The target is an EthD family reductase from Rhodococcus.

Target sequence: MHTLMVLYGQPTDPDQFREYYQNTHLSIAHKLPGVRASRHSVNLAAAEGESPFIAVFEADFDSAEAMAEALSSPEGAEAVADLPNFATGGVQIVHFAAVVS

Starting antibody Fv, with each chain numbered sequentially: VH: DVQLQESGPSLVKPSQTLSLTCSVTGDFITYFHRSWIRKFPGNRLEYMGYVGLFDIKYYNPSLKSRISITRDTSKNQYYLDLNSVTTEDTATYYCANLISFYWGQGTLVTVSA VL: DIVLTQSPATLSVTPGNSVSLSCRASQSVDHYLHWYQQKSHESPRLLIKYASERASGIPSRFRGRGRGTRFRLSINSVETEDFGMYFCQQSNSAVYTFGGGTKLEIK

The predicted pose of the binder on its target:
Amino acid sequence: MHTLMVLYGQPTDPDQFREYYQNTHLSIAHKLPGVRASRHSVNLAAAEGESPFIAVFEADFDSAEAMAEALSSPEGAEAVADLPNFATGGVQIVHFAAVVS
Amino acid sequence: DVQLQESGPSLVKPSQTLSLTCSVTGDFITYFHRSWIRKFPGNRLEYMGYVGLFDIKYYNPSLKSRISITRDTSKNQYYLDLNSVTTEDTATYYCANLISFYWGQGTLVTVSA
Amino acid sequence: DIVLTQSPATLSVTPGNSVSLSCRASQSVDHYLHWYQQKSHESPRLLIKYASERASGIPSRFRGRGRGTRFRLSINSVETEDFGMYFCQQSNSAVYTFGGGTKLEIK
Repeated sequence: MHTLMVLYGQPTDPDQFREYYQNTHLSIAHKLPGVRASRHSVNLAAAEGESPFIAVFEADFDSAEAMAEALSSPEGAEAVADLPNFATGGVQIVHFAAVVS
Repeated sequence: DVQLQESGPSLVKPSQTLSLTCSVTGDFITYFHRSWIRKFPGNRLEYMGYVGLFDIKYYNPSLKSRISITRDTSKNQYYLDLNSVTTEDTATYYCANLISFYWGQGTLVTVSA
Repeated sequence: DIVLTQSPATLSVTPGNSVSLSCRASQSVDHYLHWYQQKSHESPRLLIKYASERASGIPSRFRGRGRGTRFRLSINSVETEDFGMYFCQQSNSAVYTFGGGTKLEIK
């Protein structure tokens, strides 16, 4: 299993971020092909103080190759192209092989 | 204010490698597919391939044994290498972001002895 | 690869008249079809994205329509600055492809 993770930095208008993300961006992101499971939150807590991130999105794929195919798809391109419409605090995007221990 | 600019030699000899650089300002190359396209003398456009997020790459199958597209995110540049060129590779080469629809100015590369 | 066939190859028109350019795909590209104008010695200029959305700054006389395999670009009341090459391009597959182009020229 291979997971794509997107972390969203704190935006200039958190209420606008949450509204746009939930009403618009999620429907675009859910069209990503090959996703076995996904999850998100728009409310992150830190161990101390304010979270440096407002939101997280994770999507699971069968393999890194399946993730690469999803990111190469027109749906993947649309998801990336939508980020400037709401992610004023920037994004950090990582992926990893999930290891169960 | 996004700008893409191609650079490299305008004349390459047959059998050599054509190497071009795309320099990008006003945008980070990390997140988008970064493409190369060429226009032949007869006004035919050919999509050559891209490099994108996580260094995911795709090459046009007609070029796959000869083409390499790479990037350096620290310099905000990406590159085209086309091996074993012939006179049929004479074209205007463009770098582009076909997701946000930005194109460079284009650079004419002539392959001749 | 998805082949895009543009017709006609050349279209002669008197300024003020309207024209329609055709692009046919060898298999469905859904709405992932874009139209460009290219004048001599210039880079392609995006006119229409996603079959029907005008790009920023494009006059309303340009209109795109279609879905699947058949697409049209309409130009109402052609102006002298509209003459040049027009290309369609699909982004439905990882192998983006371009049509062969239509040359719009003065009659």

All structures and binding outcomes described here are computed predictions, with no experimental measurement behind them.

The first step combines heavy-chain Y31I, H33R and S100R. Bearing these replacements, the binder is predicted to bind the target more strongly. In CDR-H1, I31 gives up the tyrosine's contacts with target V91 and I93 and rests on V80. R33 keeps the histidine's hydrogen bond to the target L71 backbone and extends the bonding to S72 and S73. In CDR-H3, R100 turns an idle position into one that bonds to the target A81 backbone and lies against A81 and P84. Long hydrogen-bond donors plausibly suit these exposed carbonyls, although no single replacement can be credited. This design becomes the reference, against which the next is compared.

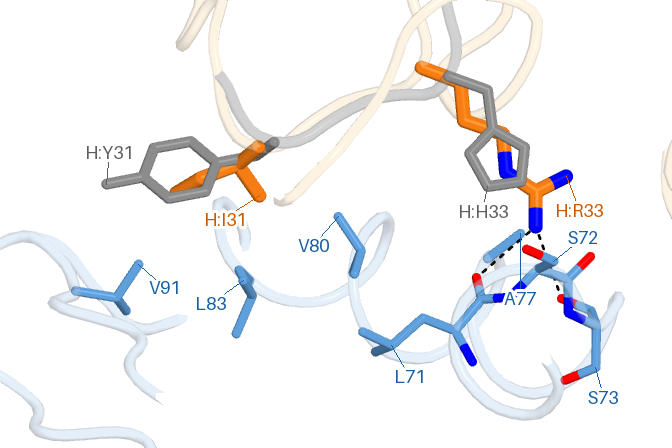
Heavy-chain H33R and Y31I with target L71, S72, S73, A77, V80, L83 and V91; old side chains are gray, new ones orange and target residues blue. Dashes in these pictures mark polar contacts in a single prediction; the text counts only contacts that most of the models share.

The next step introduces heavy-chain I31S and Y58T. Predicted binding falls sharply. I31 touches target V80 in the reference, and Y58, in CDR-H2, leans on target S72. Neither smaller residue keeps a steady contact, so lost reach is a likely cause. The reference is retained.

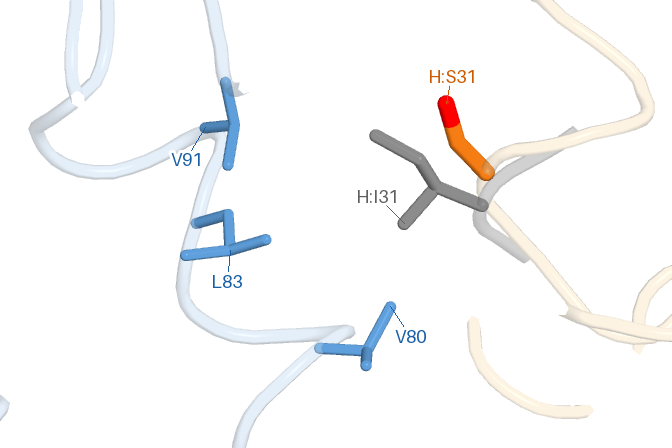
Heavy-chain I31S with target V80, L83 and V91.

In the variant with heavy-chain Y58R and I99P, the modelled association is much stronger than in the reference. Where tyrosine only rests against target S72, R58 hydrogen-bonds to it and forms a salt bridge with E69, matching a positive side chain to an acidic site on the helix. P99 keeps the isoleucine's contact with target A77 but drops A81, and may stiffen CDR-H3. The salt bridge is an attractive explanation, though its effect is not isolated. Both replacements enter the reference.

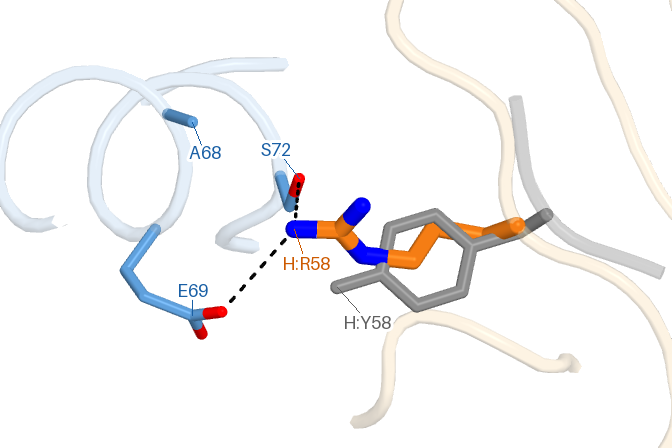
Heavy-chain Y58R with target A68, E69 and S72.

Bearing heavy-chain L53Y, F54V and I56W, all in CDR-H2, the binder is expected to bind far less strongly. F54 occupies a largely hydrophobic site between a target helix (M67, L71) and strands (L4, I93, V94, H95), whereas valine only grazes H95. Y53 trades contact with target L71 for a bond to the I93 backbone, and W56 adds M67 to its partners A68 and L71. Larger neighbours apparently cannot compensate for vacating the site, and the variant is set aside.

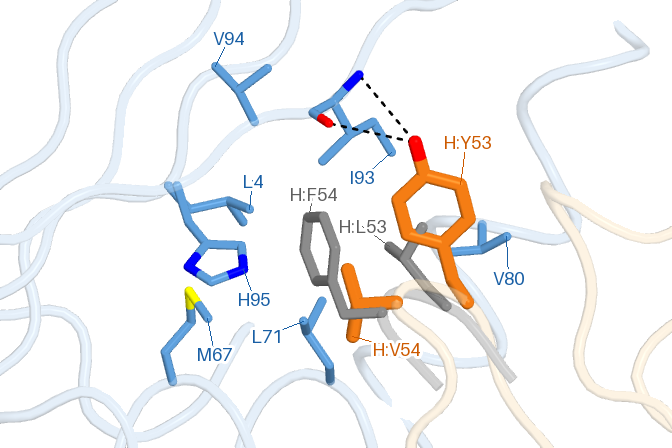
Heavy-chain F54V and L53Y with target L4, M67, L71, V80, I93, V94 and H95.

For heavy-chain I31E with Y50K, computed binding is steeply down. I31 now only skirts target V80, L83 and V91, and glutamate makes no steady contact. K50 loses the tyrosine's hydrogen bond to target S72, while heavy-chain R33 loses its bonds to S72 and S73. A charge may be unwelcome beside the nonpolar patch, and lysine may disturb the neighbouring arginine. The reference stands.

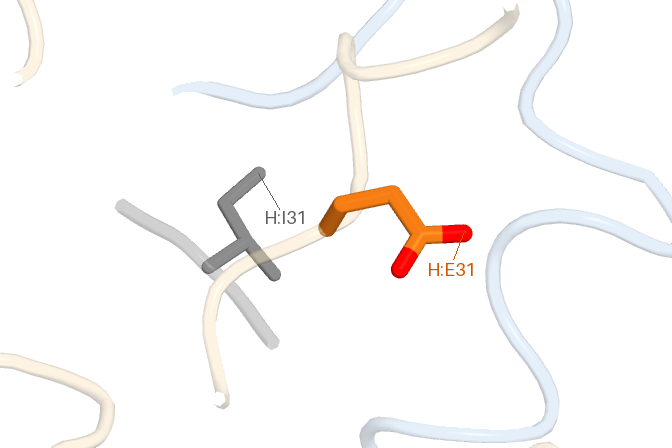
Heavy-chain I31E, with the old binder laid onto the new pose and no target residue close enough to be drawn.

In the variant pairing heavy-chain F32Y with light-chain S91M, the predicted association is weaker than in the reference. Y32 covers target V80 and P84 just as phenylalanine does, and M91, in CDR-L3, is as marginal to target P74 as serine. Light-chain Y32 even regains a hydrogen bond to target E78. The contacts do not explain the decline, and neither replacement is kept.

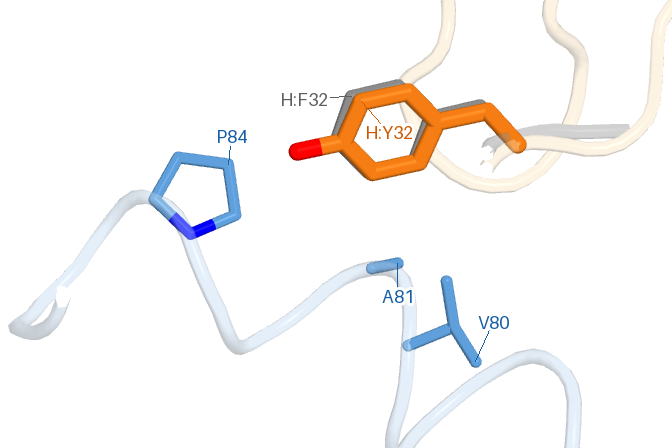
Heavy-chain F32Y with target V80, A81 and P84.

Bearing heavy-chain F32Q and light-chain Y32W, the binder is predicted to bind more strongly. Glutamine preserves the contacts with target V80 and P84 and adds a hydrogen bond to the V80 backbone, which neither aromatic residue makes. In CDR-L1, the broader tryptophan ring spreads from target P74 onto E75 and E78. Either gain could outweigh the contacts that heavy-chain R33 loses at target S72 and S73. The pair is carried into the reference.

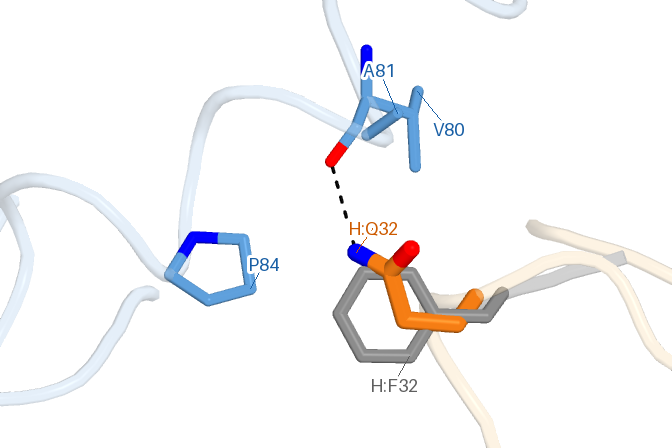
Heavy-chain F32Q with target V80, A81 and P84.

With heavy-chain F54Y and light-chain Y50P, modelled binding drops markedly. Y54 bonds to the backbone of target I93 and V94 but no longer packs against L4 or V94, suggesting that the hydroxyl alters how the ring sits. P50 loses a faint contact with target E78 and might distort CDR-L2. Heavy-chain R33 also releases target L71 and A77. The reference is unchanged.

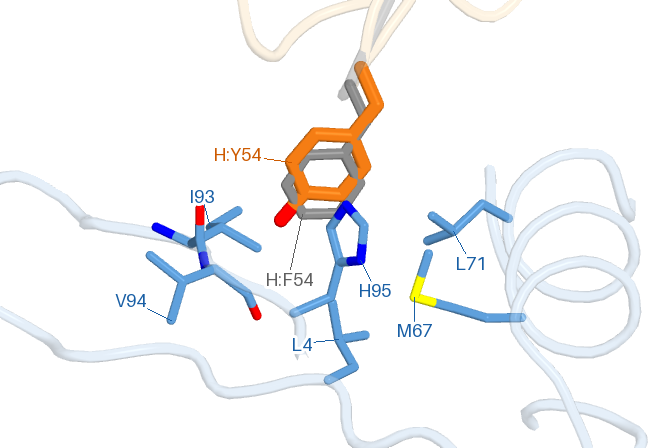
Heavy-chain F54Y with target L4, M67, L71, I93, V94 and H95.

In the heavy-chain F54L and R100F variant, the association is computed to be far weaker than in the reference. Leucine retains only target M67 and H95 from the phenylalanine's site. F100 adds target V80 to the arginine's contacts with A81 and P84, but the backbone bonds from heavy-chain Q32 to target V80 and heavy-chain R33 to target L71 disappear. Extra nonpolar contact in CDR-H3 seems a poor exchange for these losses, and the variant is discarded.

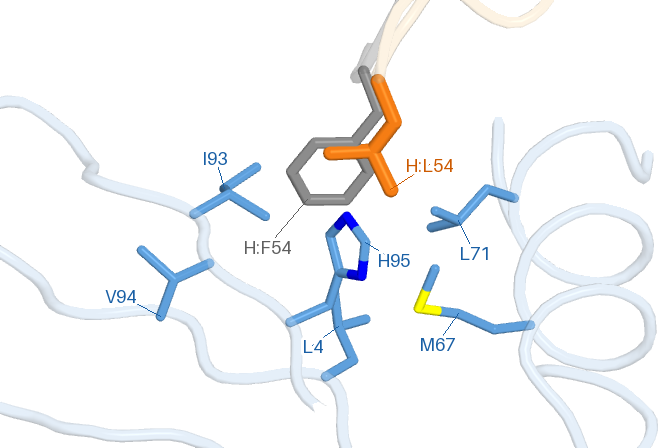
Heavy-chain F54L with target L4, M67, L71, I93, V94 and H95.

Bearing heavy-chain R33H, F54H and R100L, the binder is expected to bind much less strongly. H33 barely reaches target L71, forfeiting the arginine's backbone bonds. The smaller, more polar ring of H54 meets only target A64 and H95, and L100 leaves A81 and P84. The whole pose shifts, probably because several anchors change together. None of these replacements is adopted.

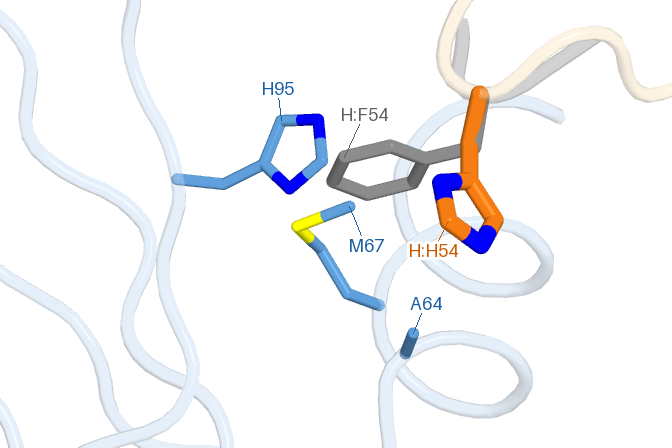
Heavy-chain F54H with target A64, M67 and H95, the old binder laid onto the new pose.

For heavy-chain I56G with light-chain S91W, the prediction is a large fall in binding. Glycine abandons the isoleucine's contacts with target A68 and L71. Nearby, heavy-chain F54 loses target M67 and heavy-chain R58 loses its salt bridge, suggesting that I56 also supports its neighbours. W91 reaches target A77, where serine only brushes P74, but this does not rescue the design. The reference remains.

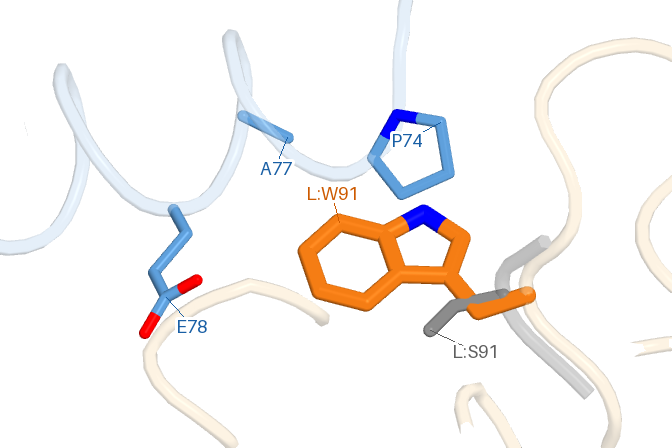
Light-chain S91W with target P74, A77 and E78.

In the heavy-chain L53D and F54L variant, the modelled association is much weaker than in the reference. Aspartate gives up target L71 and I93 and scarcely touches V80, as might be expected of a short, charged group at a hydrophobic surface. L54 preserves much of the phenylalanine's footprint this time, but misses target L4 and V94. The pair is not retained.

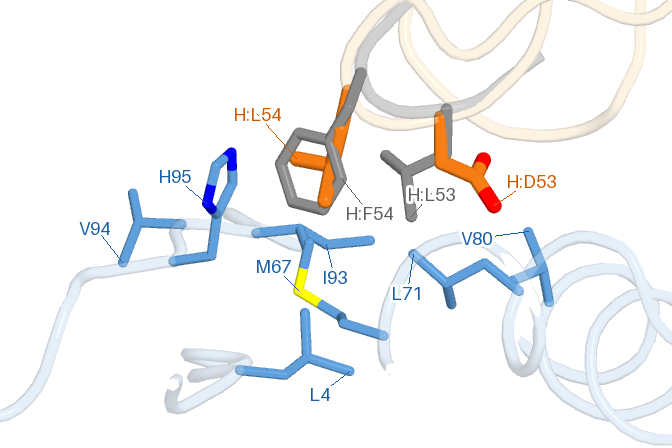
Heavy-chain F54L and L53D with target L4, M67, L71, V80, I93, V94 and H95.

Bearing heavy-chain F54Y, I56D and R100N, the binder is predicted to bind far less strongly. Y54 bonds to the target I93 backbone but packs only against H95, and D56 leaves A68 and L71. N100 bonds to the target A81 backbone while losing P84. The salt bridge from heavy-chain R58 to target E69 also breaks, perhaps because the new aspartate competes for the arginine. Backbone bonds seem unable to replace the nonpolar packing, and the reference holds.

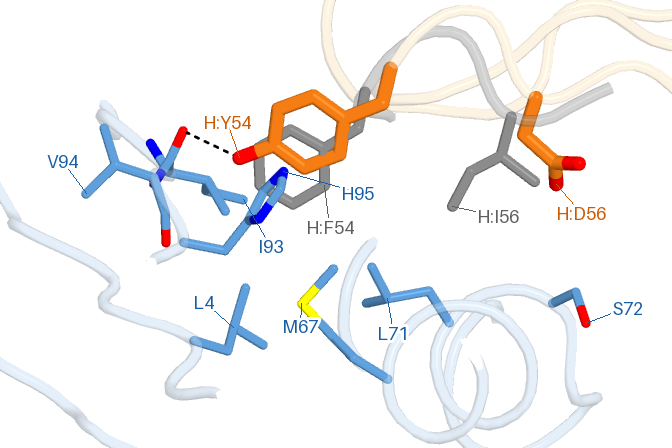
Heavy-chain F54Y and I56D with target L4, M67, L71, S72, I93, V94 and H95.

With heavy-chain I31L, F54L and I56L, computed binding is down. L31 and L56 reproduce the isoleucines' contacts, with target V91 and with A68 and L71 respectively. L54 keeps only target L71 and H95, making it the likeliest cause. The decline is milder than in the other F54L variants, possibly because the accompanying replacements are conservative. The reference is kept.

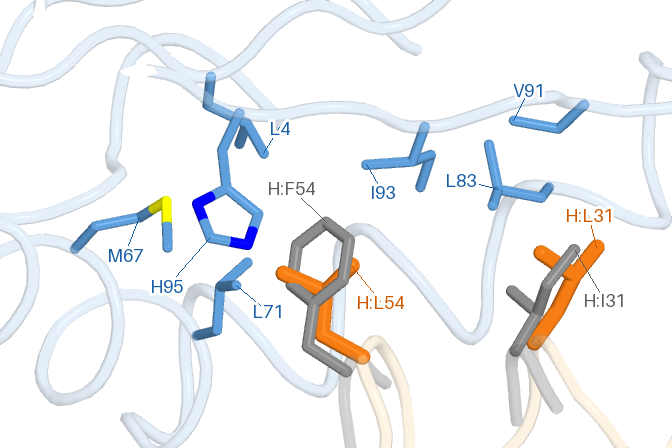
Heavy-chain F54L and I31L with target L4, M67, L71, L83, V91, I93 and H95.

In the variant with heavy-chain Y50T and P99R and light-chain Y50F, the predicted association is far weaker than in the reference. Beforehand, P99 sits against target A77, while the heavy-chain and light-chain tyrosines only brush target S72 and E78, respectively. Arginine may be too bulky for the proline's place, but the variant cannot be positioned reliably on the target, so its contacts offer no explanation. It is set aside.

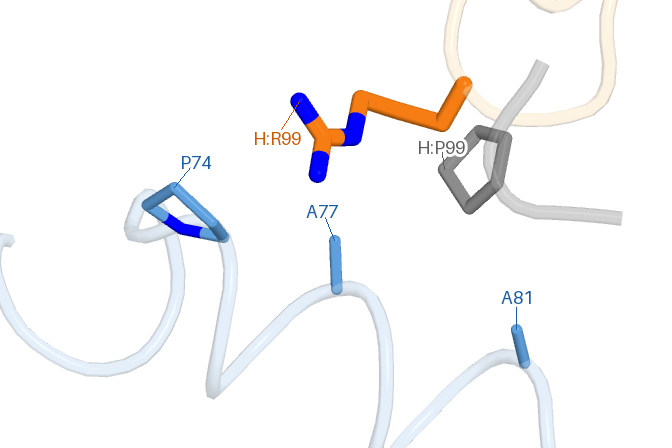
Heavy-chain P99R with target P74, A77 and A81.

The best design overall is therefore the reference established in the seventh step, carrying heavy-chain Y31I, F32Q, H33R, Y58R, I99P and S100R and light-chain Y32W. Its interface is modelled with confidence, and it is predicted to bind far more strongly than the starting antibody.

Final sequence: VH: DVQLQESGPSLVKPSQTLSLTCSVTGDFITIQRRSWIRKFPGNRLEYMGYVGLFDIKRYNPSLKSRISITRDTSKNQYYLDLNSVTTEDTATYYCANLPRFYWGQGTLVTVSA VL: DIVLTQSPATLSVTPGNSVSLSCRASQSVDHWLHWYQQKSHESPRLLIKYASERASGIPSRFRGRGRGTRFRLSINSVETEDFGMYFCQQSNSAVYTFGGGTKLEIK

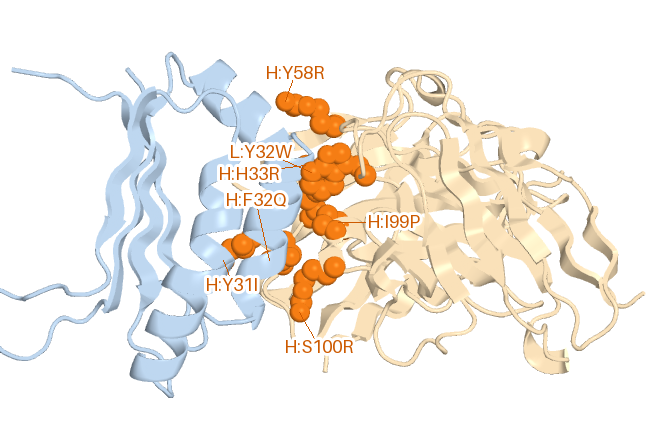
The whole final complex, with the target pale blue, the binder pale orange and side chains that differ from the start as orange spheres.

For this target, the predictions favor a hydrophobic CDR-H2 centred on heavy-chain F54, set among target L4, M67, L71 and I93 to H95, and flanked by aliphatic L53 and I56. Around it they favor long hydrogen-bond donors on the heavy chain: R33 for the target L71 and S72 backbone, R58 for E69 and S72, Q32 for the V80 backbone, and R100 lying along A81 and P84. Compact nonpolar residues suit heavy-chain positions 31 and 99, facing target V91 and A77, and a broad ring at light-chain position 32 covers P74, E75 and E78. The predictions argue against replacing heavy-chain F54, placing acidic residues at heavy-chain 31, 53 or 56, and shortening side chains until they lose the target. Because every step changes several residues, these preferences are inferred from combinations.